# Editing a nanobody against nitrogen regulatory protein P-II

The target, P-II from Negativicutes: MKITKVEIITRASKLEELKQALNDIGVLGMTVSQVFGCGLSKGHTEVYRGKEYDINLVPKIKLETVVCEIPVERVLEVAQKAVRTGNIGDGKIFVYELTDAVRIRTGDRGPEAIMDTK

The starting nanobody: EVQLLESGGGEVQPGGSLRLSCAASGFTLSSYWMSWYRQAPGKQREWVSTIIPDGRTVYAESVKGRFTISRDNAKNTLYLQMSSLRAEDTAVYYCATLITVIRGGLDDLKMYWGQGTLVTVKP

The two are predicted to dock like this:
């Protein structure tokens, strides 16, 4: 059974919709952090005199979850639907295959470290 | 209990100024990322500006140079000073924050919104 990490970077204003959509398909364990995205996608590079871009940072959230029983394609589908507006700034989803996982409390390895049975 | 209450909206002529306030309760405002958003009729809510705990501010391109975000830590209040207002600035303005809450013994991050205050820039 493959262990897959899904990492979603998107608008902070979509967090509650994203959490709800993932919860609805049984994704319960997740970690959310506040990050800045650096975007020049609007083509405004008004300041390129030094090495630093002037304030091009946009607040985003990063949501990470690990699944093994829930199909990854289902996770991608519901996450994309929950956050997509069709406009620049929708963000990206990254998919990672994990070689292992460890539940710290029990020492369970692999899928058993992820599965909600204990 | 976390609460956010915006005020200061109203009608203004093009080129005018307004100052919005967001009174926060239930948390220390200066410890969190505080943001302004706005939503025009028929459009999606869009980010306007953010101030983070160390005092750094960031702005959407459409308001840069015209709007200033600030806070008064003693009053636990967030501000948005709007200048050189244009018709396209007409919107309901919301303050917002993400706060860590504990849910079932686990940390969760929850988005809180105020009720909004209407800004109308007349033609």
């Amino acid at each position: 059974m493959k262990i897959t990490k899904v990492e979603i970077i998107t608008r902070a204003s979509k967090l509650e919709e994203l959490k709800q959509a993932l919860n609805d398909i049984g994704v319960l364990g997740m970690t959310v952090s506040q990050v800045f995205g650096c975007g020049l996608s609007k083509g405004h590079t008004e300041v390129y005199r030094g090495k630093e871009y002037d304030i091009n940072l946009v607040p985003k959230i990063k949501l990470e979850t690990v699944v093994c029983e829930i199909p990854v394609e289902r996770v991608l589908e519901v996450a994309q639907k929950a956050v997509r507006t069709g406009n620049i700034g929708d963000g990206k989803i990254f998919v990672y295959e994990l070689t292992d996982a460890v539940r710290i409390r029990t020492g369970d390895r692999g899928p058993e470290a992820i599965m909600d049975t204990k | 209990e976390v609460q956010l209450l915006e005020s200061g909206g109203g009608e203004v002529q093009p080129g005018g100024s307004l100052r919005l306030s967001c009174a926060a309760s239930g948390f220390t405002l200066s410890s969190y990322w505080m943001s302004w958003y706005r939503q025009a009729p028929g459009k999606q809510r869009e980010w306007v500006s953010t101030i983070i705990p160390d005092g750094r501010t960031v702005y959407a391109e459409s308001v840069k140079g015209r709007f200033t975000i600030s806070r008064d830590n003693a009053k636990n209040t967030l501000y948005l000073q709007m200048s050189s207002l244009r018709a396209e600035d007409t919107a309901v303005y919301y303050c917002a924050t993400l706060i860590t809450v504990i849910r079932g013994g686990l940390d969760d991050l929850k988005m809180y919104w105020g009720q909004g205050t209407l800004v109308t820039v007349k033609p």

The site on the target included a helix bearing S13, L15, E16 and K19, a strand running from V32 to F36, and another strand around L57, V58 and P59. Numbering is sequential along each chain and follows no antibody scheme.

All structures and outcomes here came from a model's predictions, and none was measured. Each mutant was made from the best nanobody so far, the incumbent, and compared with it.

## CDR2 and the target's strands

The first mutant combined I52→E and Y59→R in CDR2. I52 had rested against target F36, while Y59 grazed target I55. The pair was computed to be highly unfavorable, with no reliable binding pose. Placing a charged carboxylate against an aromatic ring was a plausible cause, though the arginine may have contributed.

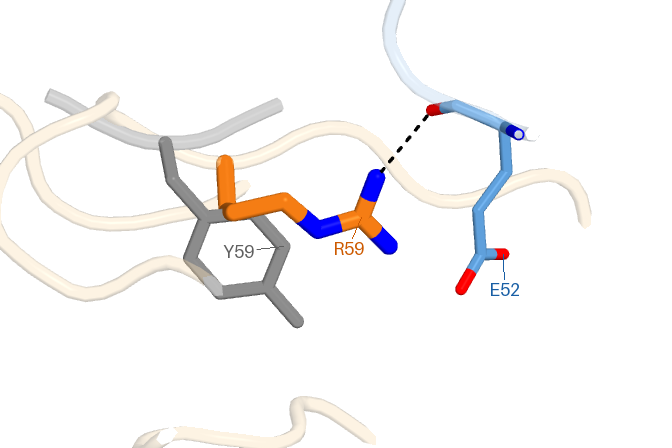
The Y59→R edit is shown near target E52, with the old side chain gray, the new one orange and the target blue. Each close-up shows one of several predicted models, with close polar atoms joined by dashes; the text goes by what most predictions agree on, which may be fewer bonds.

T50→W and Y59→M replaced residues that only brushed target P59 and I55, respectively. This mutant came out far behind in the prediction and could not be placed with confidence. Tryptophan may have needed more room than the small threonine left.

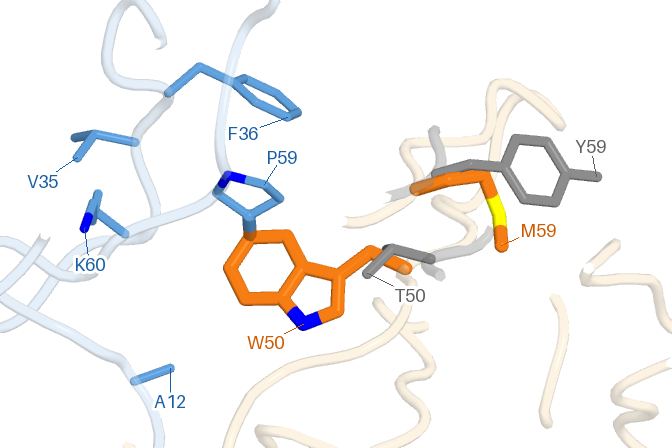
T50→W and Y59→M are shown with target V35, F36, P59 and K60.

## CDR3 and CDR1 around target Q34

In CDR3, L98→D, L106→R and M111→I came together. L98 had packed against target Q34, M111 had a backbone hydrogen bond to target E16, and L106 had no lasting contact. By the model, the mutant was much less likely to bind, and its pose was uncertain. One possible cost was burying aspartate, which holds water tightly, in place of leucine.

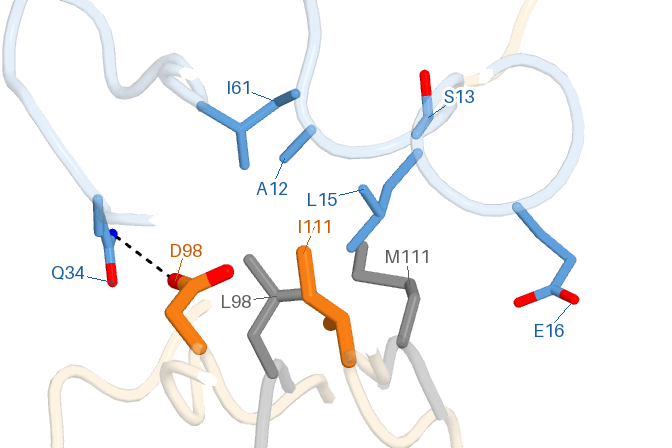
L98→D and M111→I are shown with target L15, E16, Q34 and I61.

W33→F in CDR1 was paired with R56→F. W33 had spanned target Q34, V35, F36 and P59, whereas R56 had no steady partner. The result was computed to be strongly unfavorable. No dependable pose emerged, perhaps because phenylalanine could not cover as much surface as tryptophan's two rings.

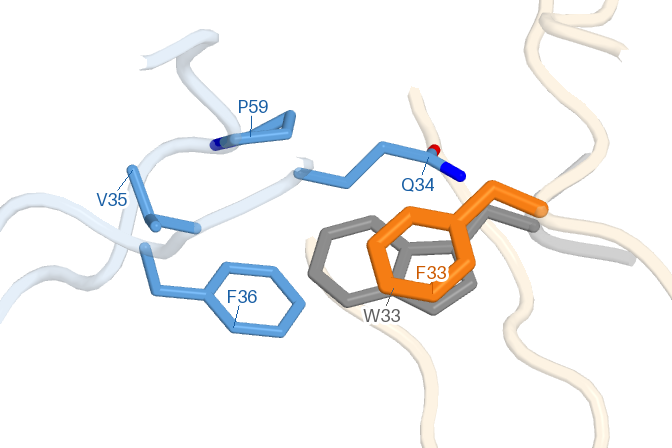
W33→F is shown with target Q34, V35, F36 and P59.

## The surface around target F36

V58→L changed a residue lying against target F36, and K110→R changed one that skimmed target E16 and K19. The mutant came out ahead in the prediction and became the incumbent. L58 kept target F36 and added L57, while binder L109 gained target L15. R110 remained peripheral, so leucine's longer reach was the likelier explanation, although neither edit was tested alone.

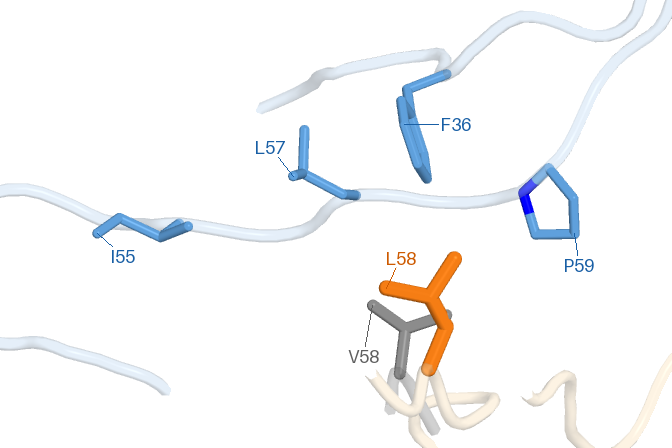
V58→L is shown with target F36, I55, L57 and P59.

The next mutant carried W33→L, T50→Y and D108→T. These altered the tryptophan spanning the target's strands, the threonine beside target P59, and an aspartate that formed a salt bridge with target K19. It was far less likely to bind, by the model, and had no trustworthy pose. Lost aromatic surface, crowding and a missing charge pair could each have mattered.

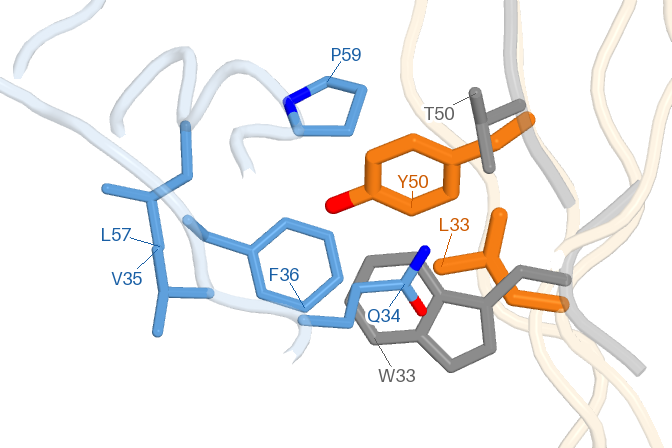
W33→L and T50→Y are shown with target Q34, V35, F36, L57 and P59.

## Between the target's helix and strand

R56→F returned alongside L98→N and L109→D. R56 had grazed target F36 and L98 had met target Q34. L109 had packed against target L15 and V32, with a backbone hydrogen bond to target K19. The prediction put this mutant far behind, without a clear pose. Two polar replacements for leucine probably suited this partly hydrophobic patch poorly.

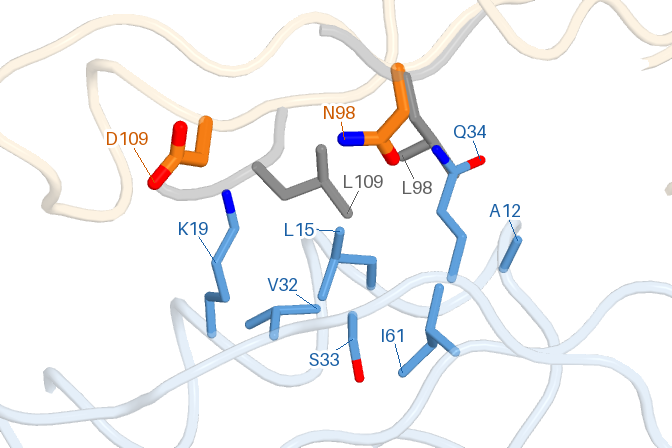
L109→D and L98→N are laid onto the earlier design's pose, near target L15, K19, V32 and Q34.

Another mutant combined Y59→F, L98→I and R103→G. Y59 had lightly touched target N56, L98 had lain against target Q34, and R103 had no stable contact. By the model, it was about as likely to bind as the incumbent, which stayed. I98 reached target L15 as well as Q34, and F59 and G103 made no steady contacts. However, binder D108 lost its salt bridge and L109 lost target L15, so gains and losses may have cancelled.

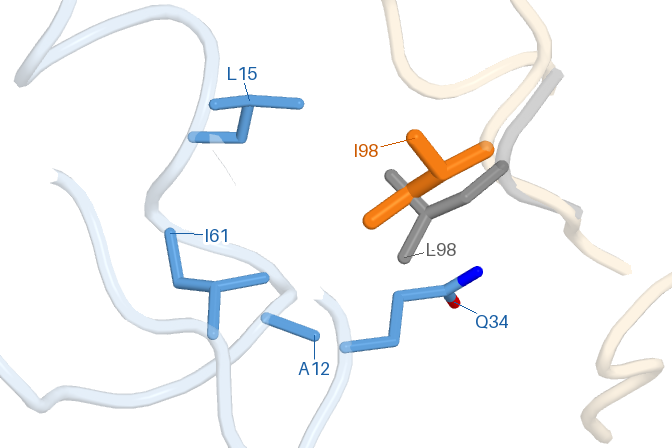
L98→I is shown with target A12, L15, Q34 and I61.

## The surface around target P59

W33→Y and R103→Q changed the ring covering target Q34 to F36 and P59, and an arginine with no regular partner. Together they were computed to be very unfavorable, leaving the pose unresolved. Tyrosine kept an aromatic ring but may have lacked the necessary breadth.

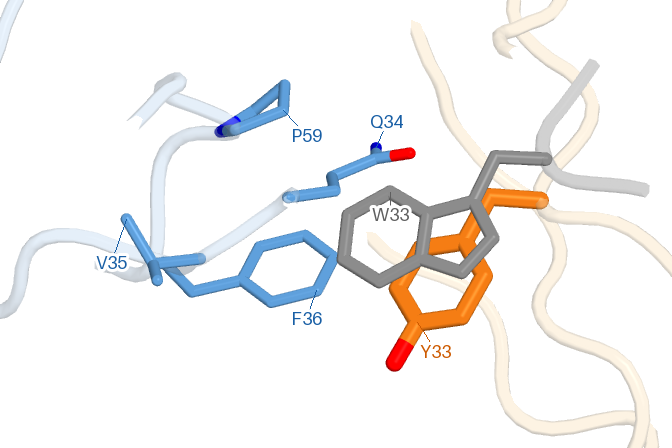
W33→Y is shown with target Q34, V35, F36 and P59.

L58→I and Y59→V followed. L58 had sat against target F36 and L57, with Y59 just reaching target N56. This mutant came out behind in the prediction. I58 kept target F36 but exchanged L57 for V58 and P59. Binder V59 had no lasting contact, and L109 lost target L15. Isoleucine branches closer to the backbone than leucine and may have fitted less well.

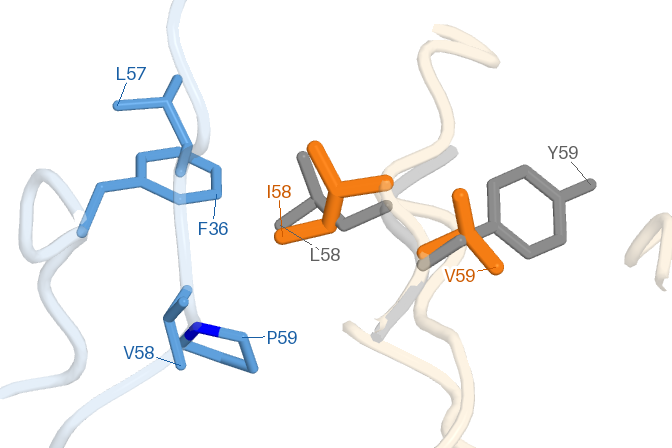
L58→I and Y59→V are shown with target F36, L57, V58 and P59.

W33→F was tried again, with T50→I and R103→L. W33 had covered the target's strands, T50 had brushed target P59, and R103 had no consistent contact. The model rated the mutant much less likely to bind and found no convincing pose. The same outcome with different companion edits pointed toward loss of the tryptophan, without isolating it.

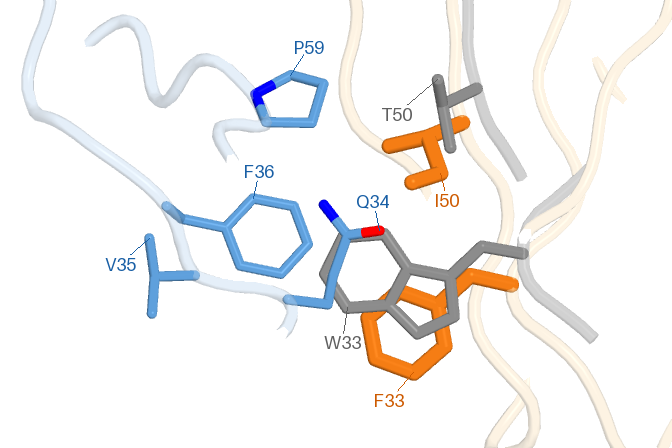
W33→F and T50→I are shown with target Q34, V35, F36 and P59.

## Along the strand from target V32 to F36

R103→K accompanied L109→M. Of the two old residues, only L109 had steadily engaged the target, at L15, V32 and K19. The pair was computed to be favorable and was carried forward. M109 preserved those contacts and added target Q34, while K103 stayed free and binder M111 lost a contact with target A12. Methionine's long, flexible side chain may have followed the surface better while remaining hydrophobic.

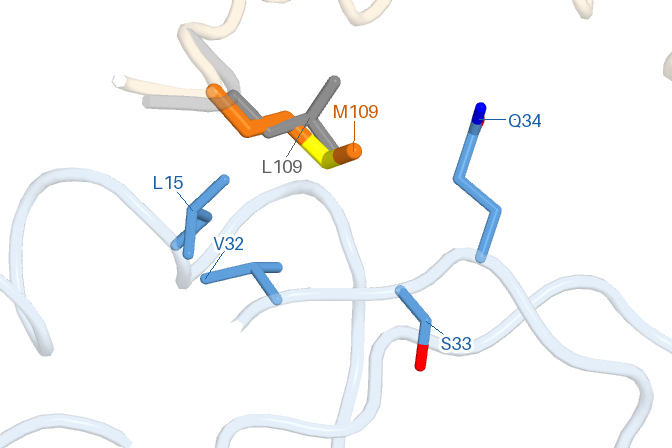
L109→M is shown with target L15, V32, S33 and Q34.

R56→I and L58→I edited two neighbors of target F36 and L57, which R56 had grazed and L58 had packed against. The mutant was less likely to bind, by the model. I56 made no steady contact, while I58 kept both partners and added target V58. These contacts did not readily explain the setback, though it was the second involving isoleucine at binder position 58.

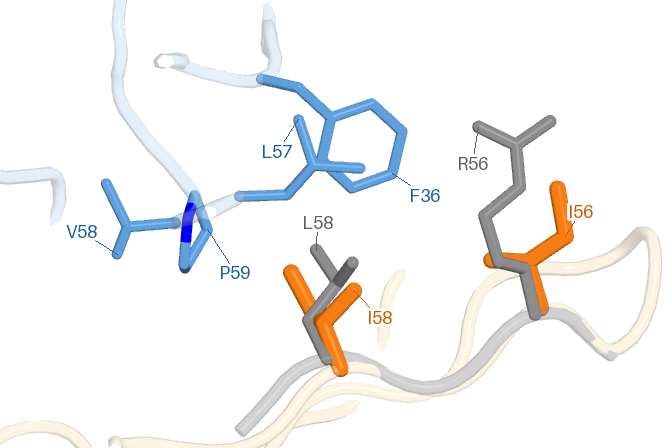
L58→I and R56→I are shown with target F36, L57, V58 and P59.

## CDR3 beside the target's helix

L106→E, D107→P and M111→A were made together. L106 and D107 had no regular partners, and M111 had its backbone hydrogen bond to target E16. Coming out ahead in the prediction, this mutant became the incumbent. A111 kept the bond and also packed against target E16, and binder L98 gained target L15. E106 and P107 made no steady contacts. Alanine may have allowed a closer approach, or proline may have stiffened the loop.

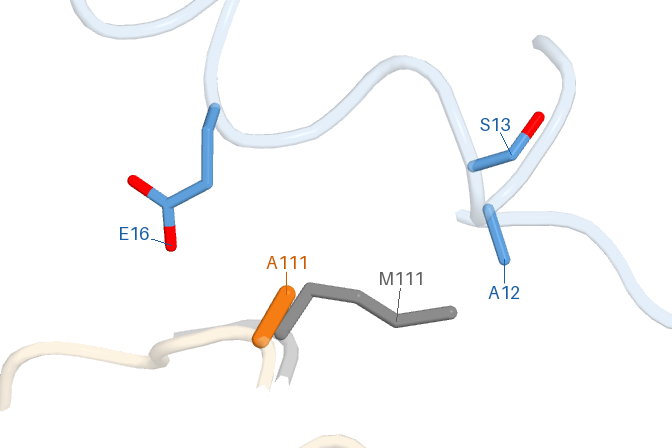
M111→A is shown with target A12, S13 and E16.

T50→S and L98→V each removed one carbon. T50 had skimmed target P59, and L98 had bridged target L15 and Q34. The combination was computed to be sharply unfavorable, with no reliable pose. Valine may have been too short where isoleucine had been tolerated, but the serine could also have been responsible.

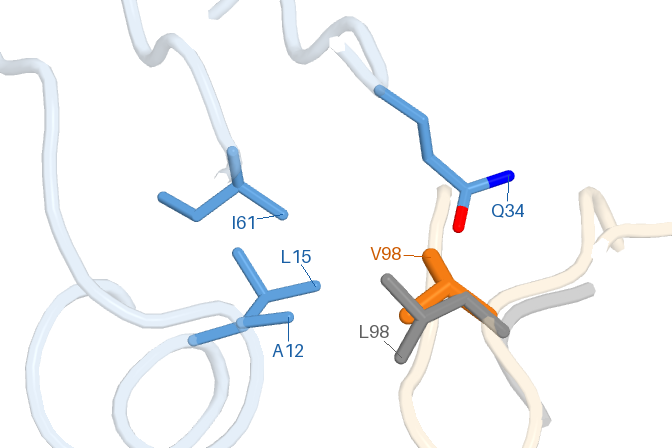
L98→V is shown with target A12, L15, Q34 and I61.

## The whole interface

The best design carried V58→L, R103→K, L106→E, D107→P, L109→M, K110→R and M111→A. By the model, it was far more likely to bind than the starting nanobody, and its interface was confidently predicted.

Its sequence: EVQLLESGGGEVQPGGSLRLSCAASGFTLSSYWMSWYRQAPGKQREWVSTIIPDGRTLYAESVKGRFTISRDNAKNTLYLQMSSLRAEDTAVYYCATLITVIKGGEPDMRAYWGQGTLVTVKP

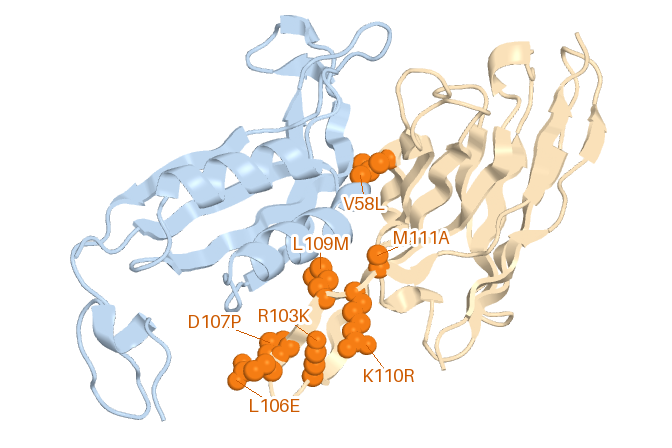
The final complex is shown with the target pale blue, the binder pale orange and the side chains that differ from the start as orange spheres.

The predictions favored broad hydrophobic coverage of the target's strands: tryptophan at binder position 33, isoleucine at 52 and leucine at 58 around target F36, with the unedited framework W47 against target V58 and P59. Toward the helix, they favored a leucine-sized hydrophobic residue at binder position 98, methionine at 109, and alanine at 111 in a loop carrying E106 and P107. The best design also kept binder D108's salt bridge to target K19 and the backbone hydrogen bonds to target E16 and K19.

The predictions disfavored mutants that replaced binder W33 or T50, put charge at 52, put polar residues at 98 or 109, shortened 98, or placed isoleucine at 58. Because every mutant combined edits, each of these preferences remained an inference about the individual position.